# Binding a polar helical surface on a DUF3303 protein

How does an antibody grip a surface that offers few large hydrophobic side chains? The target, a DUF3303 domain-containing protein from the Terrabacteria group, presents short helical stretches and a loop, where charged and polar residues mix with prolines and small side chains. Polar groups give up water when buried, so a binder must repay them with suitable partners while fitting closely around their neighbours. All structures and outcomes here come from a structural model and are plausible predictions, untested by experiment.

Target sequence: MLWYCRFRWHENTRAEDVRRRVLEQHEAGTNKPDKIRGWYNLAGGGSGFLLVDTDDPHELTDLLQPYMDLVSWDVHAIYELRYQQMIDEFRQQLQATA

Starting antibody Fv: VH: QVQLQQPGTDLVKPGASVKLSCKASGYTFTNLYIHWVKQRPGQGLEWIGNIWPLLDYINQNEKFKNKATLTVDKSSSTAYMHLSSLTSEDSAVYYCAIFGIDGSYWGQGTTLTVSS VL: DIVMTQSQKFMSTSVGDRVSVTCKASQNIENFLAWYQQKPGQSPKALIYSASNRYSGVPDRFTGSGSGTDFTLTISDVQSEDLTEYFCEQRFKLPATFGGGTKLEIK

This is the structural model for those sequences.
Amino acid sequence: MLWYCRFRWHENTRAEDVRRRVLEQHEAGTNKPDKIRGWYNLAGGGSGFLLVDTDDPHELTDLLQPYMDLVSWDVHAIYELRYQQMIDEFRQQLQATA
Amino acid sequence: QVQLQQPGTDLVKPGASVKLSCKASGYTFTNLYIHWVKQRPGQGLEWIGNIWPLLDYINQNEKFKNKATLTVDKSSSTAYMHLSSLTSEDSAVYYCAIFGIDGSYWGQGTTLTVSS
Amino acid sequence: DIVMTQSQKFMSTSVGDRVSVTCKASQNIENFLAWYQQKPGQSPKALIYSASNRYSGVPDRFTGSGSGTDFTLTISDVQSEDLTEYFCEQRFKLPATFGGGTKLEIK
């Protein structure tokens, strides 16, 4: 299952705090890099998102909670849509109801 | 100066339990995970788990989930590992360690002997 | 669990030589590989992080290389104090796992 995990820095969060926290969790093995499909910042800074691939909500929580004093998370389950596959599926669904 | 202090030896009987300590100093105790590692002669190193003192988050090797229990005492900056139902397979050196951006810091290890 | 294999348990070398210690991961761990040195009766000391980066205070003669599954620690101009044991470790996916170790001995 794929998760969109948007983070927003708290007003008092400094970049050094984020860098230090990320490295601390990295050294502990708790960032779960094998589950991270993508890590993106907004170009203006102070926000970004992770794409996390896990079927276990506890595993997702374990990844995100160590950062909750620095950032707020907005988390959504997502799924990939491939253009041609979706076109084929929609056509088939509409034909079945016609 | 970052230091992790462990007792040098402990001798226990089979079937008993033991609580190993790791007293930390020279850094902010809640900032870093404390890791526990087992080393038997000729068998290398096994990671038991770690604990983050800030939130009491524990990550533990499934191999040790029924053997070891990790705790911390923030007021004394001390980490503990409780080992239960001891057998001769538990005879080993047990290290605590922390990993910072400038390197690793290890205790000197506690040599546990489980004697029948 | 990710198995870390150091295929040579013992390696013979001489002071001044160049020696390479190998480590193989059972699956891709990218560059999430550390190297440790352990002298008899002492706790491990970290040498290399992220496969190729030396920690401060580690002599230049220690060089880490590799990525993915195959990793190498190379010691150039071996010194007498280097004739000890070396372990690889991964924390890419918990549980953290160590290689079985390689002891460097005098030829």
């Amino acid at each position: 299952m794929l998760w969109y995990c948007r983070f927003r820095w708290h007003e008092n969060t400094r970049a050094e705090d984020v860098r230090r926290r990320v490295l601390e969790q990295h050294e502990a093995g708790t960032n779960k890099p094998d589950k991270i499909r993508g890590w993106y910042n907004l170009a203006g800074g102070g926000s970004g998102f992770l794409l996390v691939d896990t079927d276990d909500p506890h595993e997702l929580t374990d990844l995100l909670q160590p950062y909750m004093d620095l950032v707020s998370w907005d988390v959504h389950a997502i799924y990939e849509l491939r253009y041609q596959q979706m076109i084929d599926e929609f056509r088939q669904q509409l034909q079945a109801t016609a | 100066q970052v230091q992790l202090q462990q007792p040098g030896t402990d001798l226990v009987k089979p079937g008993a339990s033991v609580k190993l300590s790791c007293k930390a100093s020279g850094y902010t105790f809640t900032n870093l995970y404390i890791h526990w590692v087992k080393q038997r002669p000729g068998q290398g190193l096994e990671w038991i788990g770690n604990i983050w003192p800030l939130l009491d988050y524990i990550n533990q090797n499934e191999k040790f989930k029924n053997k070891a229990t990790l705790t911390v005492d923030k007021s004394s900056s001390t980490a503990y590992m409780h080992l239960s139902s001891l057998t001769s397979e538990d005879s080993a050196v047990y290290y605590c360690a922390i990993f910072g951006i400038d390197g690793s810091y290890w205790g000197q290890g506690t040599t546990l002997t489980v004697s029948s | 669990d990710i198995v870390m294999t150091q295929s040579q348990k013992f390696m013979s070398t001489s002071v001044g030589d160049r020696v390479s210690v190998t480590c193989k991961a059972s699956q891709n761990i990218e560059n999430f590989l550390a190297w440790y040195q352990q002298k008899p009766g002492q706790s491990p000391k970290a040498l290399i992080y992220s496969a190729s980066n030396r920690y401060s205070g580690v002599p230049d003669r220690f060089t880490g290389s590799g990525s993915g599954t195959d990793f190498t620690l190379t010691i150039s101009d071996v010194q007498s104090e280097d004739l000890t044991e070396y372990f690889c470790e991964q924390r890419f996916k918990l549980p953290a796992t160590f290689g079985g170790g390689t002891k460097l001995e005098i030829k």

Numbering is sequential along each chain, and binder residues carry the label VH or VL. Each design modifies the best one so far, called the working design, and is compared with it.

## CDR-H3 beside target Glu27

VH Phe99Leu ranks far worse than the starting design. The original phenylalanine only grazes target Glu27, and with leucine the model finds no reliable placement for the antibody. So faint a contact does not explain so large a loss.

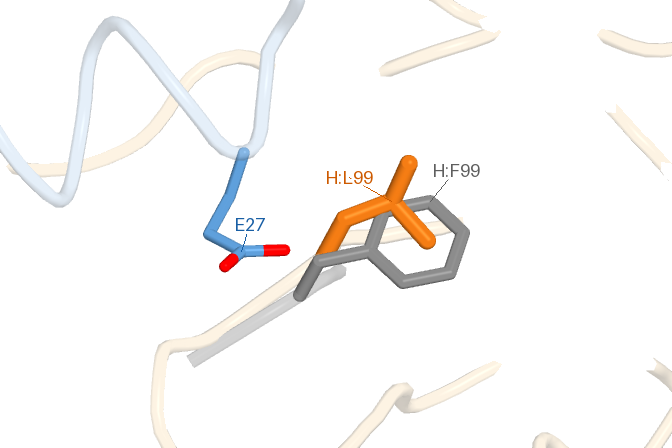
VH Phe99Leu is shown beside target Glu27, with the old side chain in gray, the new one in orange and the target in blue. Dashes in these pictures mark polar contacts in a single prediction; only those that persist from model to model count as bonds in the text.

VH Phe99His is expected to enhance affinity, and it becomes the working design. Histidine rests against target Glu27, while VH Leu32 gains contact with target Glu24 and VH Ile101 with target Arg20. Histidine is flat like phenylalanine but also polar, which may suit an acidic neighbour, whereas leucine offers neither property.

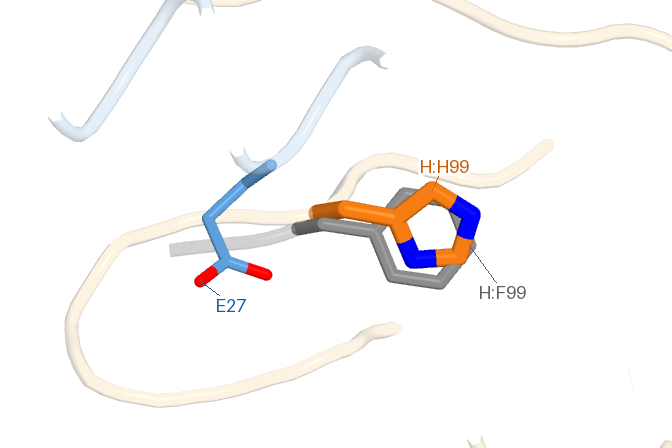
VH Phe99His is shown with target Glu27.

## The aromatic contacts and VH Ile101

With VH Asn31Val/Trp52Asp/His99Lys, predicted affinity is much lower. In the working design, VH Trp52 lies against target Arg21 and Pro66, VH His99 meets target Glu27, and VH Asn31 brushes target Glu24. The variant has no dependable pose. Replacing two rings with charged side chains is a plausible cause, but the three substitutions cannot be separated.

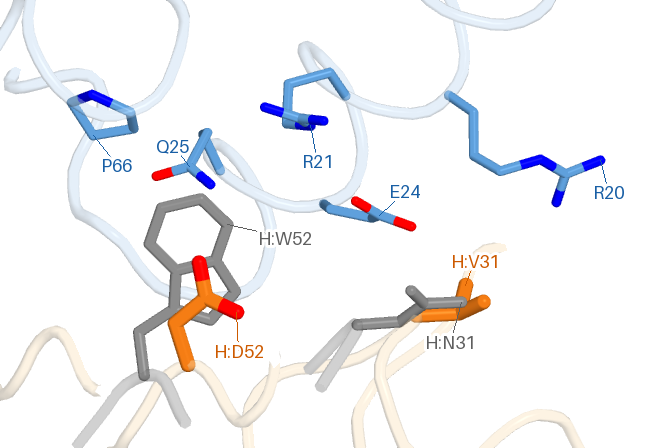
VH Trp52Asp and Asn31Val appear with target Arg20, Arg21, Glu24, Gln25 and Pro66.

VL Phe32Leu/Tyr55Leu/Leu94Tyr underperforms badly in silico. Beforehand, VL Phe32 covers target His26 and Pro33, VL Leu94 sits against target Gly29, and VL Tyr55 has no lasting contact. Afterwards the model cannot settle on a complex. A tyrosine might crowd the backbone at that glycine, although either lost ring could also matter.

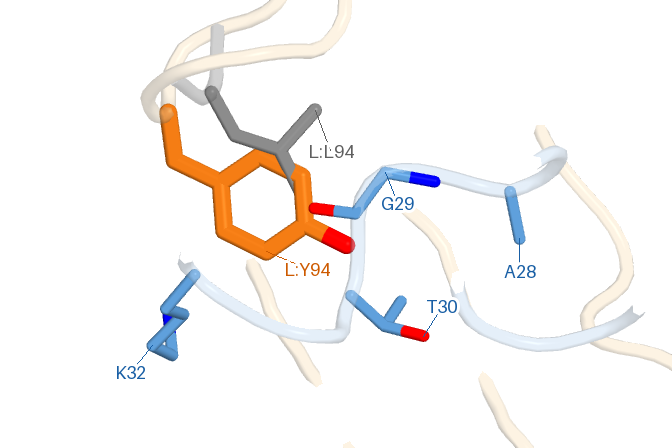
VL Leu94Tyr is shown with target Ala28, Gly29, Thr30 and Lys32.

VH Trp52Leu/Ile101Val is far less likely to bind, by the model. VH Leu52 loses target Arg21 and only skims target Gln25 and Pro66, while VH Val101 keeps target Leu23 but loses Arg20. A new contact between VH Leu55 and target Pro66 does not compensate. Both replacements remain hydrophobic, which suggests that reach and surface area matter.

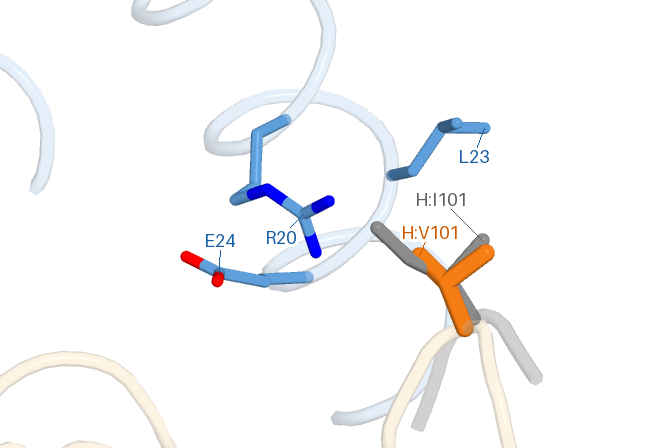
VH Ile101Val is shown with target Arg20, Leu23 and Glu24.

The combination VH Ile101Tyr/VL Phe32Ala ranks worse. Despite its size, VH Tyr101 holds only target Leu23, without Arg20. VL Ala32 gives up target Pro33 and scarcely reaches His26. Either loss of packing could account for the decline.

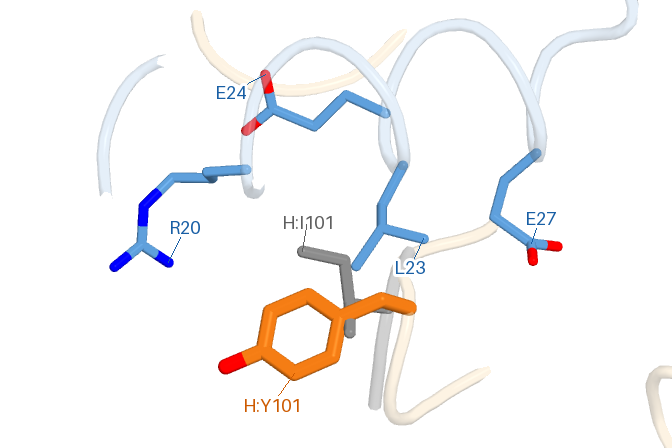
VH Ile101Tyr appears among target Arg20, Leu23, Glu24 and Glu27.

## The VH loops along the target helix

VH Gly100Asp is expected to reduce affinity sharply. The glycine lies just within reach of target Glu27, and the aspartate variant yields no credible complex. The new carboxylate may repel that glutamate, or the loop may need glycine's small size and backbone freedom.

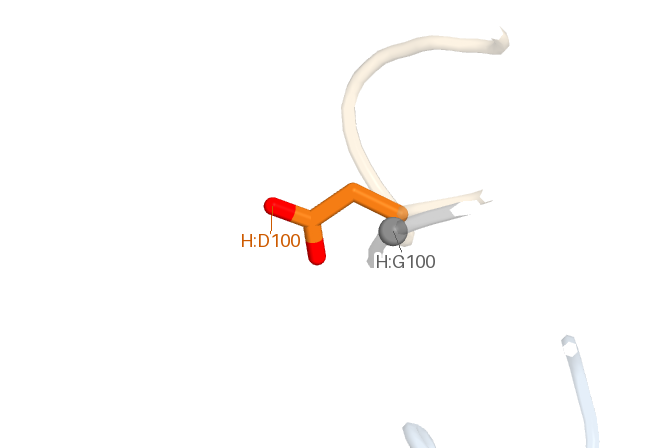
VH Gly100Asp is laid onto the earlier design's pose, with no target residue close enough to be drawn.

VH Tyr33Val/Tyr57Asp/Gly100Asp ranks far worse. VH Tyr33 hydrogen-bonds to target Gln25 and lies across Gln25, Ala28 and Thr30, of which valine retains only Ala28. VH Asp57 trades tyrosine's packing against target Pro66 for glancing contacts with target Gln65 and Pro66. VH Asp100 stays marginal to target Glu27, and since it is damaging alone, the cost of the other two substitutions is uncertain.

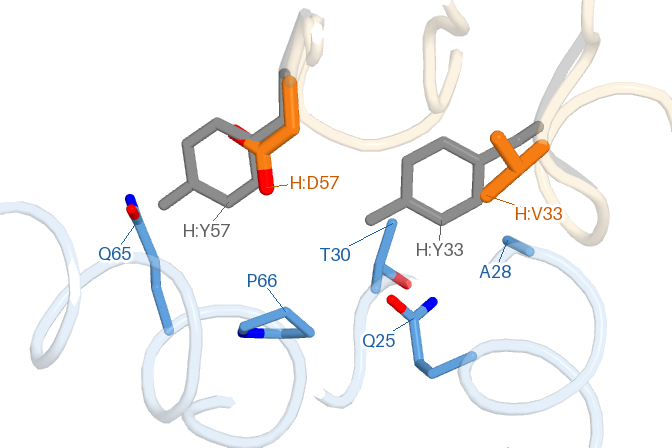
VH Tyr33Val and Tyr57Asp are shown with target Gln25, Ala28, Thr30, Gln65 and Pro66.

For VH Tyr33Phe/Ile101Gly/Asp102Ala, predicted affinity is much lower. VH Phe33 preserves the ring's packing but lacks the hydroxyl for bonding to target Gln25. VH Gly101 abandons target Arg20 and Leu23, a likely contributor to the loss. VH position 102 has no persistent target contact either way, though it could influence loop shape.

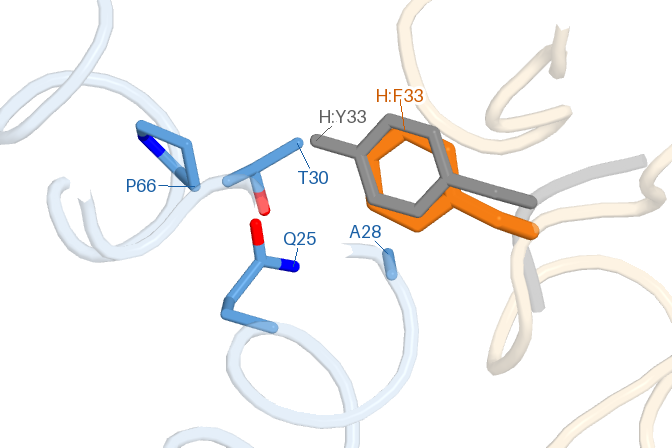
VH Tyr33Phe is shown with target Gln25, Ala28, Thr30 and Pro66.

## CDR-L3 at the end of the helix

VH Trp52Ser/VH Ile101Glu/VL Arg91His underperforms by a wide margin in silico. Both new VH side chains disengage from the target. VL Arg91 forms a salt bridge with target Glu27 and a hydrogen bond to its backbone, whereas histidine merely brushes target His26 and Gly29. The interface also shifts: VH Tyr33 leaves target Thr30 and gains packing and a backbone hydrogen bond with target Glu24, VH His35 loses target Ala28, and VH Leu55 meets target Pro66.

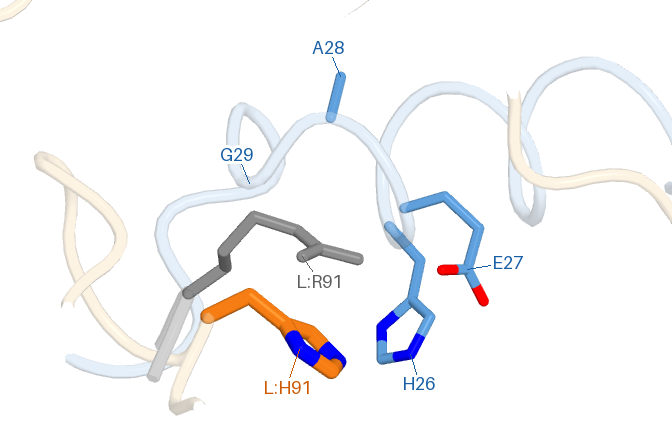
VL Arg91His appears with target His26, Glu27, Ala28 and Gly29.

On its own, VL Arg91Leu ranks far worse. Leucine can make neither polar interaction, and it only skirts target Glu27, Gly29 and Pro33. This isolated substitution suggests that pairing the glutamate with a positive hydrogen-bond donor is central to the interface.

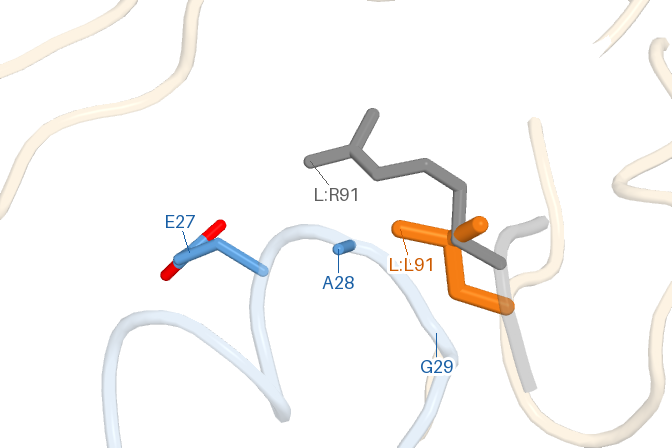
VL Arg91Leu is shown with target Glu27, Ala28 and Gly29.

## Around the target loop and Pro33

VH Tyr33His/VL Phe92Tyr outperforms the working design in silico, and both substitutions are carried forward alongside VH His99. VH His33 keeps target Ala28 and Thr30 but loses Gln25, so that hydrogen bond appears dispensable here. VL Tyr92 covers target Pro33 and Asp34 just as phenylalanine does. The contacts do not explain the gain, and neither substitution can be credited alone.

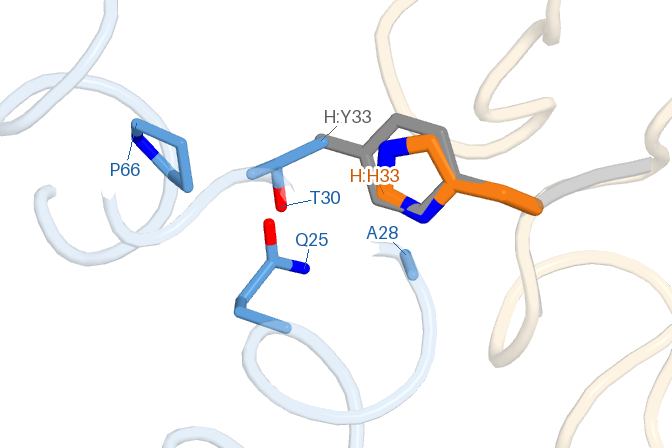
VH Tyr33His is shown with target Gln25, Ala28, Thr30 and Pro66.

VH Leu54Asp/VL Phe32Trp is less likely to bind, by the model. VL Trp32 maintains the contacts with target His26 and Pro33, while VH Asp54 loses leucine's faint ones with target Arg21 and Asp69. The larger ring may fit less well, or the added negative charge may be unwelcome near target Asp69.

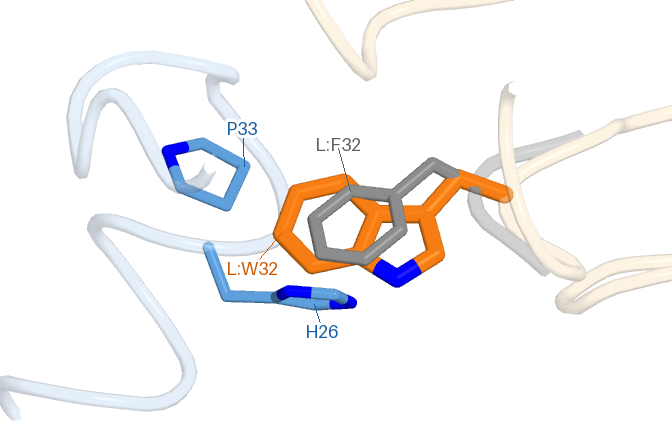
VL Phe32Trp appears beside target His26 and Pro33.

VL Ser50Arg/Tyr92Arg/Leu94Val is expected to reduce affinity greatly. In the working design, VL Ser50 grazes target His26, VL Tyr92 covers target Pro33 and Asp34, and VL Leu94 meets target Gly29. The variant cannot be placed with confidence. Nearby acidic residues apparently do not guarantee a benefit from extra positive charge, at least when packing side chains are altered too.

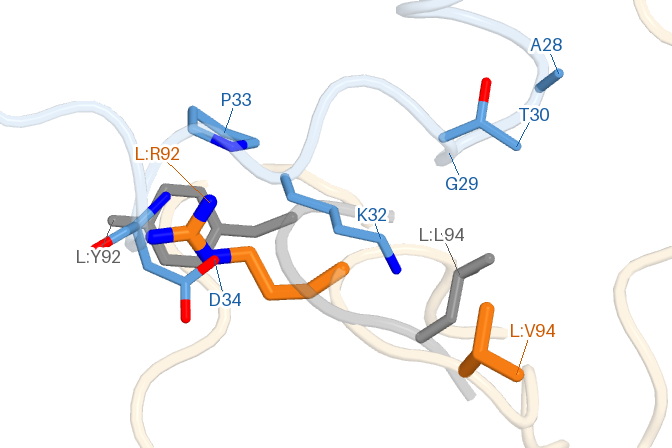
VL Tyr92Arg and Leu94Val are shown with target Ala28, Gly29, Thr30, Lys32, Pro33 and Asp34.

With VH Asn31Gly/VL Arg91Leu, the design ranks far worse. VH position 31 remains at the fringe of target Glu24. VL Leu91 settles against target Ala28 and Gly29, but both bonds to target Glu27 vanish, and VH Ile101 loses a contact that the working design makes with target Glu24. In line with the single substitution, leucine seems unable to stand in for this arginine.

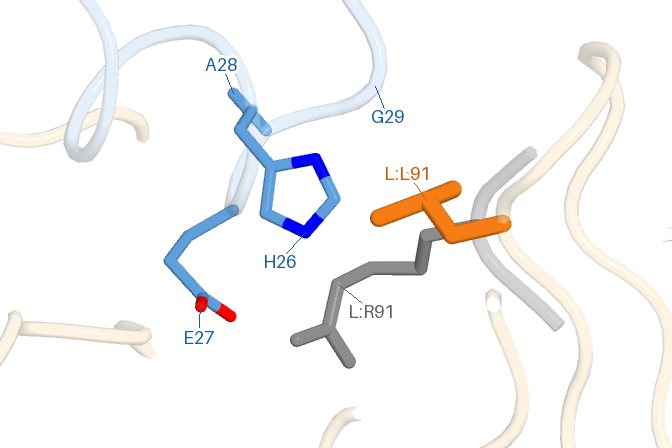
VL Arg91Leu appears with target His26, Glu27, Ala28 and Gly29.

VL Tyr92Ala lowers predicted affinity. Alanine loses target Asp34 and hardly reaches Pro33. Aromatic faces often pack well against proline rings, which may be why both phenylalanine and tyrosine serve here.

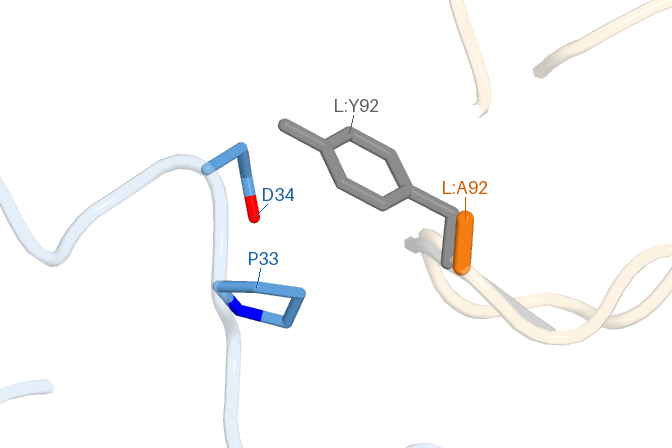
VL Tyr92Ala is shown with target Pro33 and Asp34.

VL Phe32His leaves predicted affinity about the same, and the working design keeps phenylalanine. Histidine contacts the same target residues, His26 and Pro33, suggesting that a modestly sized flat ring matters more here than its polarity.

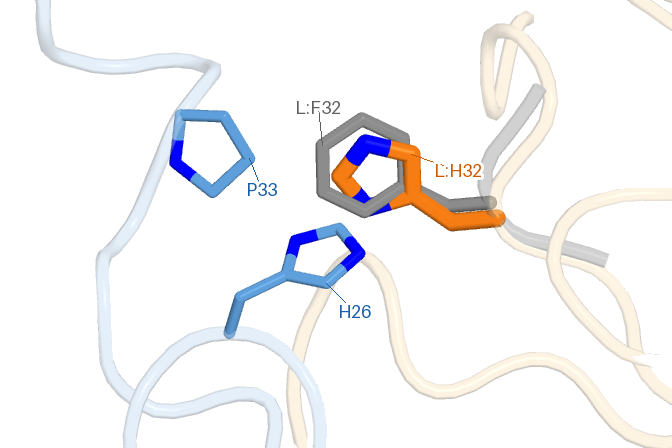
VL Phe32His is shown with target His26 and Pro33.

## CDR-H1 and CDR-H2 near target Ala28

VH Ile34Met/Asn50His/Leu54Asn ranks better and becomes the working design. VH His50 preserves asparagine's hydrogen bond to the backbone of target Ala28 and adds packing against that residue. VH position 34 has no steady contact before or after, and VH Asn54 drops the marginal ones with target Arg21 and Asp69. The histidine offers the most visible explanation, but indirect effects of the other two remain possible.

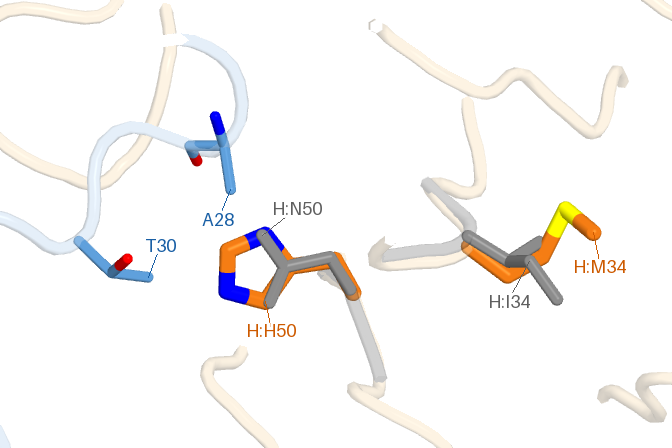
VH Asn50His and Ile34Met are shown with target Ala28 and Thr30.

## The whole interface

The best design overall combines VH Tyr33His/Ile34Met/Asn50His/Leu54Asn/Phe99His with VL Phe92Tyr. It ranks far better than the start, and its interface is confidently predicted.

Final sequence: VH: QVQLQQPGTDLVKPGASVKLSCKASGYTFTNLHMHWVKQRPGQGLEWIGHIWPNLDYINQNEKFKNKATLTVDKSSSTAYMHLSSLTSEDSAVYYCAIHGIDGSYWGQGTTLTVSS VL: DIVMTQSQKFMSTSVGDRVSVTCKASQNIENFLAWYQQKPGQSPKALIYSASNRYSGVPDRFTGSGSGTDFTLTISDVQSEDLTEYFCEQRYKLPATFGGGTKLEIK

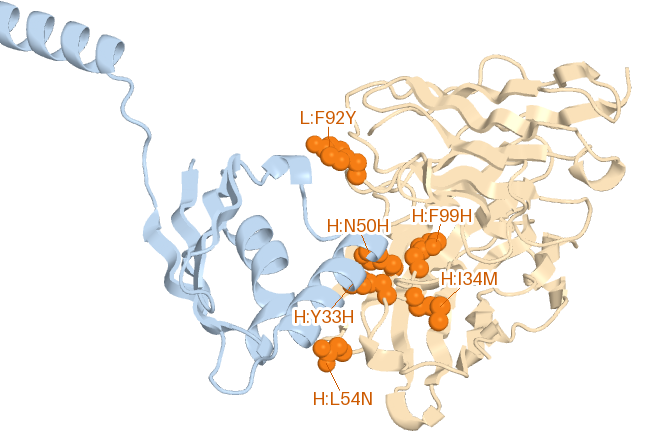
The final complex is shown with the target in pale blue, the binder in pale orange and the side chains that differ from the start as orange spheres.

The predictions favor a binder organized around target Glu27, with VL Arg91 supplying a salt bridge and a backbone hydrogen bond, VH His99 lying alongside, and glycine retained at VH 100. Target Ala28 is well accommodated by histidines at VH 33, 35 and 50, the last also bonding to its backbone, while VL Leu94 covers target Gly29.

Around this centre, the model prefers rings against the prolines. VH Trp52 and Tyr57 meet target Pro66, with the tyrosine also hydrogen-bonding to target Gln65 in the final complex. VL Tyr92 and either phenylalanine or histidine at VL 32 meet target Pro33. Isoleucine at VH 101 spans target Arg20, Leu23 and Glu24.

The clearest things to avoid are leucine at VL 91 or VH 99, aspartate at VH 100, and alanine at VL 92. Every design that replaces VH Trp52 or Ile101 also has lower predicted affinity, although those substitutions always come with others.